# Shaping a nanobody against an HTH cro/C1-type domain protein

Our target was the HTH cro/C1-type domain-containing protein from Streptosporangiaceae.

Target sequence: MHTTTATTRPAIRLRRSQWDRRMNEKGLTTALARAEAIGVSRWTVGRIESGEMRPGEHFIAAVLLARPDMKFEELFEVVEESS

Starting nanobody, numbered sequentially along the chain: QVQLQESGGGLVQAGGSLRLSCAASGNISSIAAWGWYRQAPGKERELVAGIISGLLTIYADSVKGRFTISRDNAKNTVYLQMNSLKPEDTAVYYCAVFNLLGGRVSSEYTYWGQGTQVTVSS

Predicted complex (target, then binder):
Amino acid sequence: MHTTTATTRPAIRLRRSQWDRRMNEKGLTTALARAEAIGVSRWTVGRIESGEMRPGEHFIAAVLLARPDMKFEELFEVVEESS
Amino acid sequence: QVQLQESGGGLVQAGGSLRLSCAASGNISSIAAWGWYRQAPGKERELVAGIISGLLTIYADSVKGRFTISRDNAKNTVYLQMNSLKPEDTAVYYCAVFNLLGGRVSSEYTYWGQGTQVTVSS
């Protein structure tokens, strides 16, 4: 009997539906409006929203700085990735 | 835990300047961002200026060109230089820090100062 230990590491993903809901509650309905509100480029917002890019520390900090009423766990999730 | 102490508020004539300071102490090694916020009576607290990862700055449209945020890493202090002050800038100004690595071991991501009053008279 052989056992293989898979390695995983934590990564951060945007909770897209909760992100959209909370942004829309504030009238921020486009990537441009959201980018302006949090001080990042609209290209970064668009890529993170589409899943092309993962939210990094810079994006997460910008969001929480702009929206101190929102919590990390509400907008982001920690997931395991296979290596 | 992080403790913040603001200073530098006061009464000033329109067109004048003030410099606010926010000194941080405690477990400060994981601070990812610093922010200055303000709250006028009857209004929501709003972001005025922020500094992320020590280099990237953001500003509210209403203060661009008049206010400057800066950081002194050696003193663990951020400043808000406020020039060309207007009566509309009258508010309590708050410093906040955002701590992402600490959030993995605790539920707190944000620490707030007690606030400093800025009053701009016409």

Every structure and binding outcome I describe was computed, not measured.

## The CDR2 and CDR3 loops

We began with I52T in the binder's CDR2. The starting design had no reliable placement on the target, so the isoleucine had no contacts to assign. Provided I52T was present, the binder's hold was predicted to loosen. The threonine variant could not be placed either, which left no structural explanation, and the starting design remained our template.

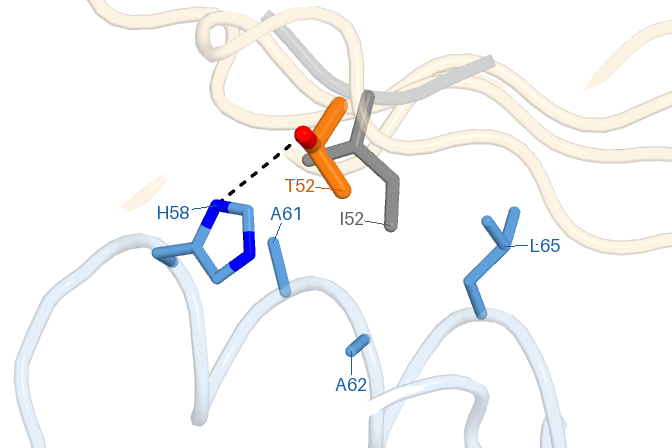
I52T beside target H58, A61, A62 and L65, with the old side chain in gray, the new one in orange and target residues in blue. Only one of the repeated predictions is pictured each time, with dashes for its possible hydrogen bonds; the text goes by what most predictions agree on, which may be fewer bonds.

Next came F98L+L100F in CDR3, again at residues with no assignable contacts. When this pair went into the binder, predicted affinity rose, and the variant became the template. Now we had a pose to look at: binder L98 lay against target A61, L64 and L65, and binder F100 against E57, I60, A61 and L64. Moving the aromatic ring along the loop probably suited this largely nonpolar helix face, though neither substitution could be credited alone.

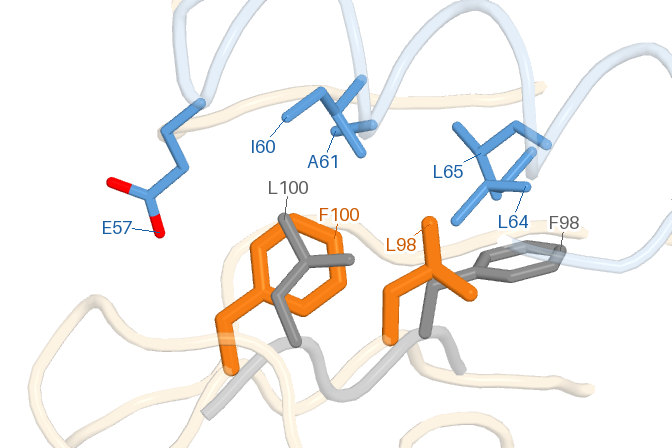
F98L+L100F with target E57, I60, A61, L64 and L65.

Further along CDR3, V105F replaced a valine that touched target F72. The computed call was improved binding, and F105 was carried forward. Its ring reached target E57, I60, A61 and L64 as well as F72, so it plausibly covered more nonpolar surface. Elsewhere, binder S106 gained a hydrogen bond to target E73, and binder S107 met target K71. In exchange, binder F100 left target I60 and L64, and binder A32 left target E57.

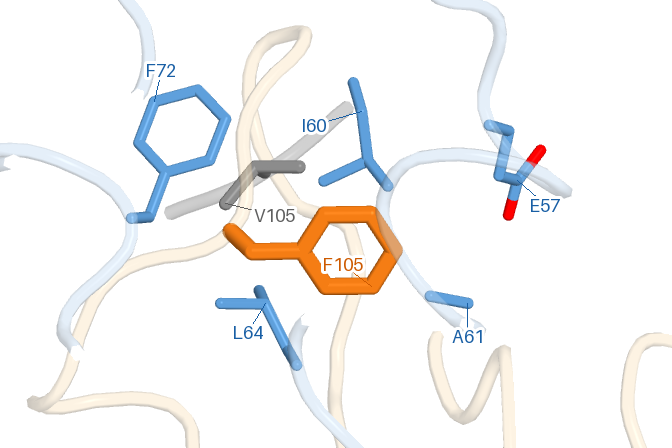
V105F among target E57, I60, A61, L64 and F72.

Back in CDR2, the next variant was G50A+I52L. The glycine only grazed target L65, while the isoleucine rested on H58, A61, A62 and L65. With both substitutions present, the modelled hold loosened sharply, and we kept the template. No dependable pose remained. Leucine's different branching may have spoiled the fit, or the added methyl may have crowded it; the pair could not tell us which.

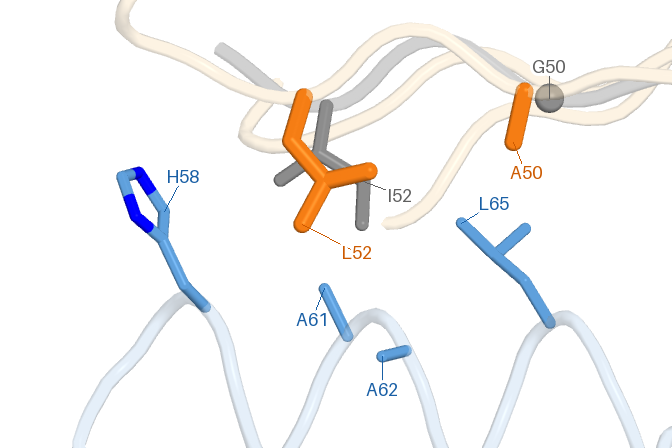
G50A+I52L near target H58, A61, A62 and L65.

G103A added a methyl group to a CDR3 glycine that brushed target I12 and V78. When it went in, predicted affinity fell. The binder could no longer be placed with confidence. Glycine allows backbone angles that alanine disfavors, so the loop may have needed that freedom.

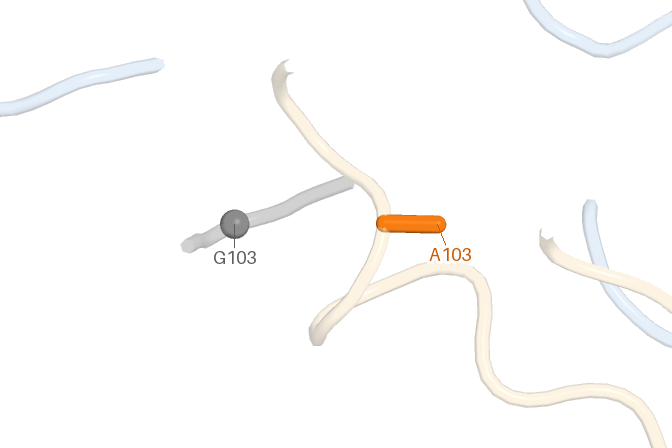
G103A, with the variant laid onto the earlier design's pose.

I52F changed just the isoleucine facing target H58, A61, A62 and L65. Here the prediction was much weaker binding than the template's. Again there was no trustworthy pose. Since phenylalanine is also hydrophobic, I took this to suggest that size and shape mattered at this spot.

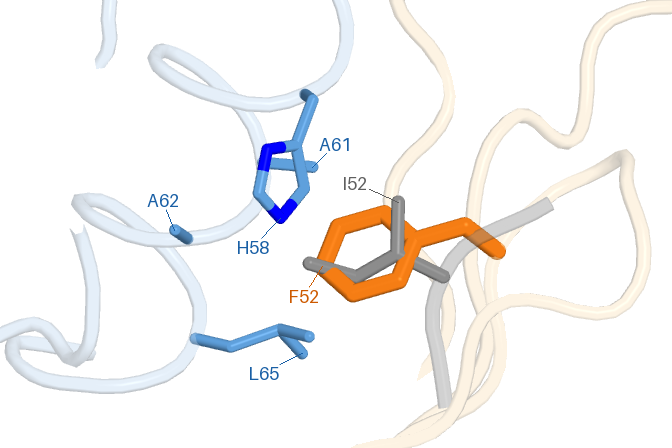
I52F facing target H58, A61, A62 and L65.

R104T+F105L altered neighbors in CDR3. The arginine had leaned on target F72, and the phenylalanine on E57, I60, A61, L64 and F72. Provided both changes were present, the hold was expected to slacken. The placement became uncertain, perhaps because the smaller side chains could not span the same surface, but either substitution might have been responsible.

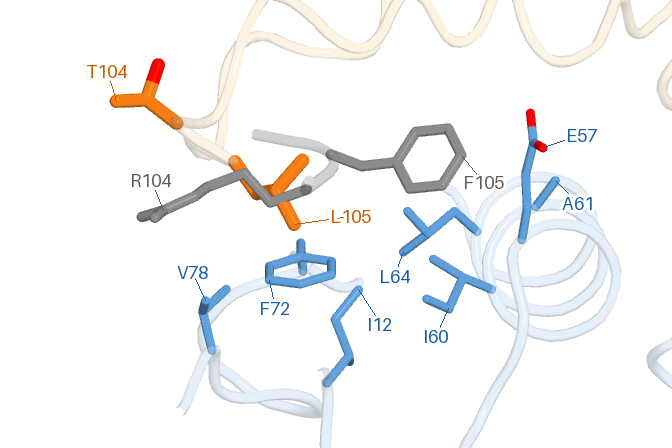
R104T+F105L with target I12, E57, I60, A61, L64, F72 and V78.

## Around CDR1 and CDR2

Still on the template carrying F98L+L100F+V105F, we came to W34R, at a CDR1 tryptophan in only glancing contact with target L65. When arginine went in, predicted affinity dropped steeply. No convincing pose survived. So faint a contact hardly explained the loss; the tryptophan may have supported the nanobody's own loops.

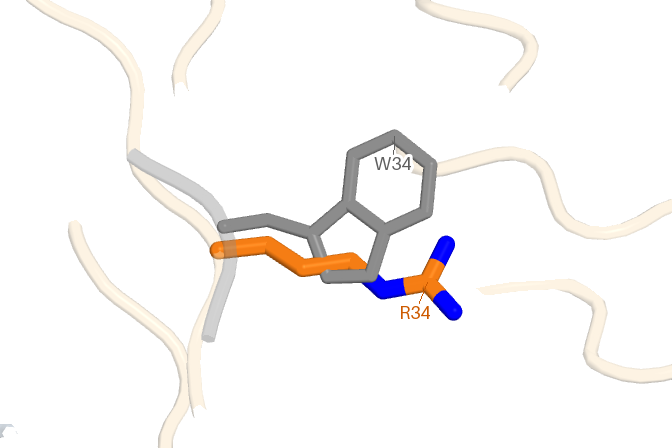
W34R in the binder, seen close up.

Next door, G35A replaced a glycine that also just skimmed target L65. The computed verdict was weakened binding relative to the template. Alanine skimmed L65 in the same way, so the contacts offered no reason for the difference.

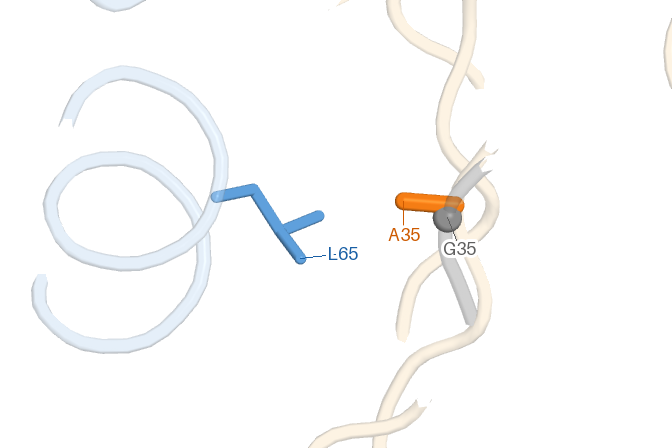
G35A beside target L65.

I52E put a carboxylate where isoleucine had met target H58, A61, A62 and L65. With glutamate present, the predicted grip loosened greatly. The variant had no reliable pose, and burying a charge against alanines and leucine was probably costly. Together with the other variants here, it pointed to a preference for isoleucine's particular nonpolar shape.

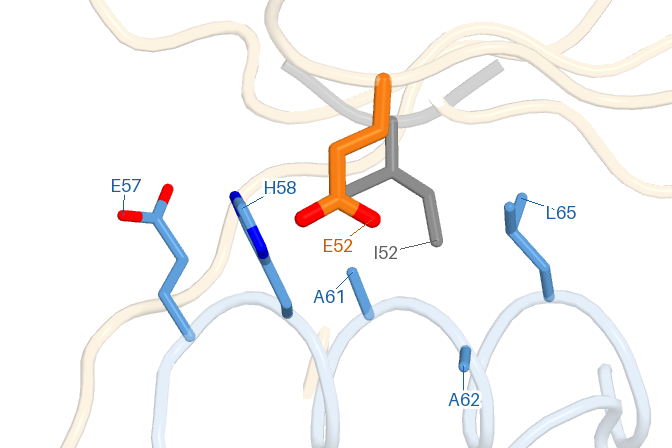
I52E laid onto the earlier design's pose, with target E57, H58, A61, A62 and L65.

S53K changed the adjacent serine, which had no consistent partner on the target. When lysine went in, modelled affinity fell. It found no steady partner either, and over in CDR3, binder S106 lost its hydrogen bond to target E73. That suggested an indirect effect on how the binder sat.

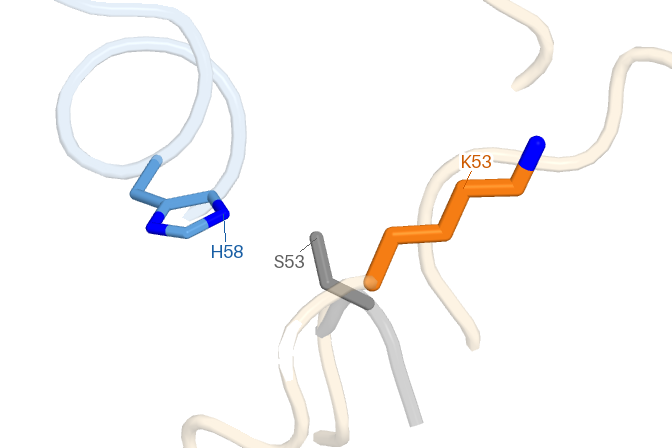
S53K near target H58.

In CDR1, I31R replaced an isoleucine that likewise made no lasting target contact. The predicted call was stronger binding, and this variant became the template. R31 formed a salt bridge with target E57, an acid bordering the nonpolar patch, and that pairing likely helped. Binder S107 also gained hydrogen bonds to target E73, including a backbone one, while binder F105 came away from target F72.

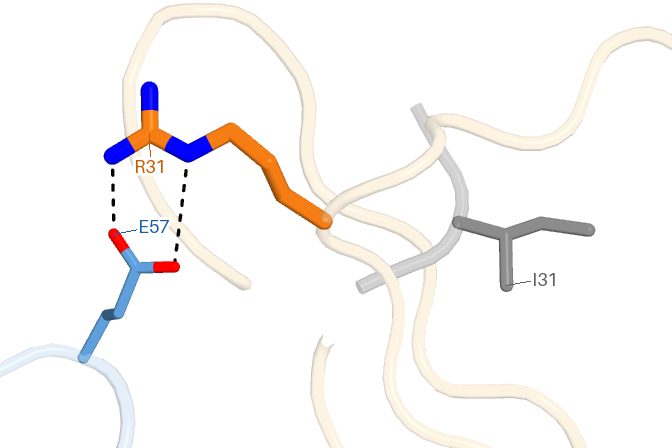
I31R and target E57, with the old binder laid onto the new pose.

## Along CDR3

S107A removed the hydroxyl from the serine that now touched target K71 and hydrogen-bonded to E73. Provided alanine was there, the hold was predicted to loosen severely. A107 kept the K71 contact but made no bonds to E73, the likeliest cause. Binder R104 also lost target F72, and a new salt bridge from binder E44 to target K26 did not make up the difference.

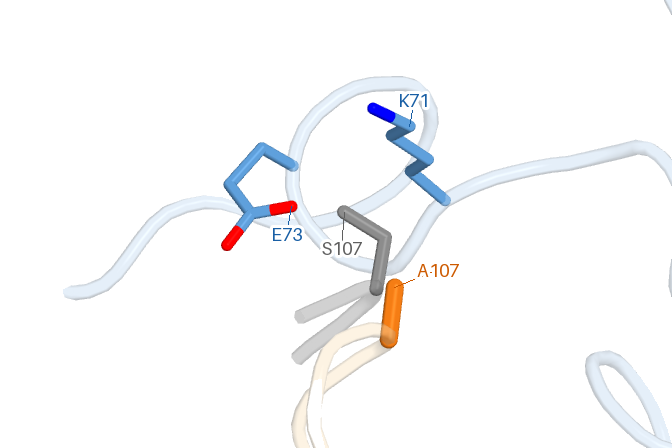
S107A with target K71 and E73.

S107K put a long, positive side chain in place of that same serine beside target K71 and E73. When it went into the binder, computed affinity fell a long way. You might have expected a salt bridge to E73, but none appeared. The lysine merely grazed K71, and both binder positions 106 and 107 lost their bonds to E73. The site apparently suited a small residue with a hydroxyl.

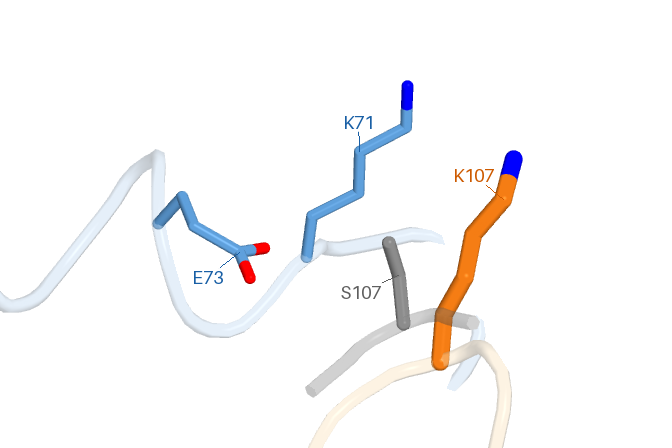
S107K beside target K71 and E73.

F105I exchanged the ring lying on target E57, I60 and A61 for a branched aliphatic chain. The modelled call was weaker binding than the template's. Isoleucine touched only target F72, just as valine had, which suggested that reaching the helix took the larger ring. Binder S106 lost its bond to target E73, and binder S107 lost its backbone bond there and its K71 contact. New contacts from binder R31 to target E57, and from binder Y109 to target L64 and the F72 backbone, did not compensate.

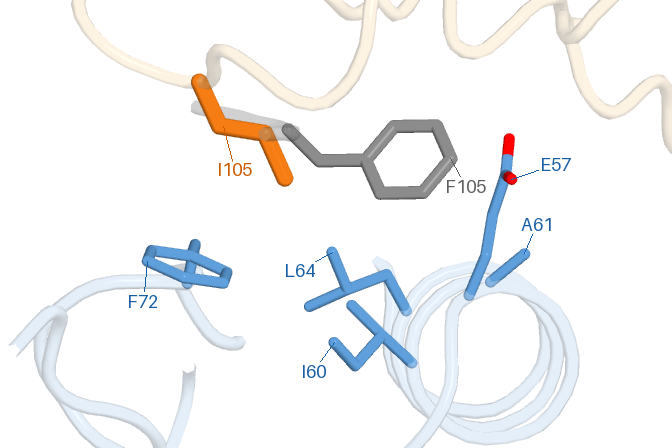
F105I among target E57, I60, A61, L64 and F72.

L98A trimmed the leucine seated against target L64 and L65. With that substitution present, the predicted hold became far looser. Alanine made no stable target contact, although binder Y37 now met target L65. The methyl group was probably too short to cover those target leucines, so the template kept L98.

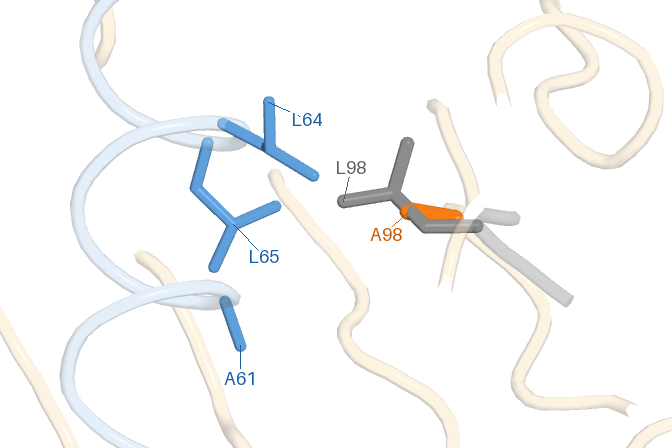
L98A opposite target A61, L64 and L65.

## The rim of the interface

I58K changed a CDR2 isoleucine that sat against target A62. When lysine went into the binder, predicted affinity rose, giving us a new template. K58 traded that nonpolar contact for hydrogen bonds to the backbone of target A37 and I38. Those residues lay at the end of a helix, where exposed carbonyl oxygens plausibly welcomed a positive amino group on a long chain.

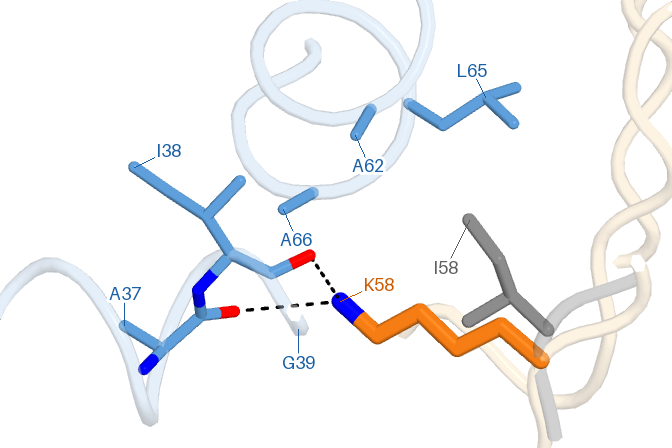
I58K with target A37, I38, G39, A62, L65 and A66.

R104D reversed the charge of the CDR3 arginine, which by then lay across target F72 and V78. The prediction was greatly weakened binding, and the template stood. Aspartate held no steady contact. Binder L98, F100 and F105 lost target L65, E57 and A61, respectively, and F105 picked up target I12. Binder E108 settled on target F72, close to the like charge of E73. Losing arginine's reach and adding an acid may have rearranged the loop.

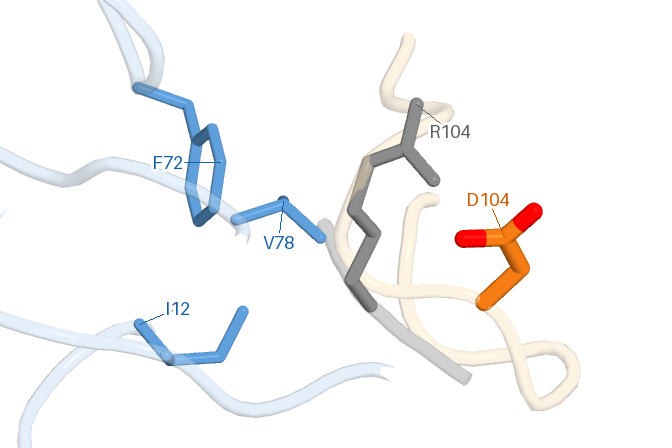
R104D near target I12, F72 and V78.

## The interface as a whole

The best design overall carried I31R+I58K+F98L+L100F+V105F. It was predicted to bind far better than the starting nanobody, with moderate confidence in its modelled interface.

Final sequence: QVQLQESGGGLVQAGGSLRLSCAASGNISSRAAWGWYRQAPGKERELVAGIISGLLTKYADSVKGRFTISRDNAKNTVYLQMNSLKPEDTAVYYCAVLNFLGGRFSSEYTYWGQGTQVTVSS

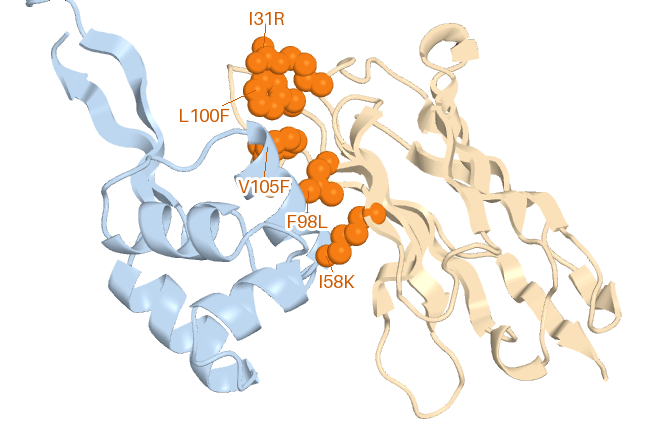
The whole final complex, with the target in pale blue, the binder in pale orange and side chains that differ from the start as orange spheres.

So what did this target want from a binder? At the center, the predictions favored well-fitted hydrophobic side chains over the target helix running through E57 to L65. That meant isoleucine at binder position 52, leucine at 98 and phenylalanine at 105, along with F100, which was never tested alone. Binder A33, Y37, L47 and W112 extended this surface over target L65 and P68, though they were never varied.

Around that center, the predictions favored polar groups with specific partners: arginine at binder position 31 for target E57, lysine at 58 for the target backbone at A37 and I38, and serines at 106 and 107 for target E73. They also preferred the long arginine at 104, lying over target F72 and V78.

They argued against shrinking binder positions 98 or 105, putting a polar or aromatic residue at 52, placing an acid at 104, or exchanging S107 for alanine or lysine. Binder W34, G35, S53 and G103 also fared better unchanged, despite little or no target contact. Added positive charge was favored only where it found a partner on the target.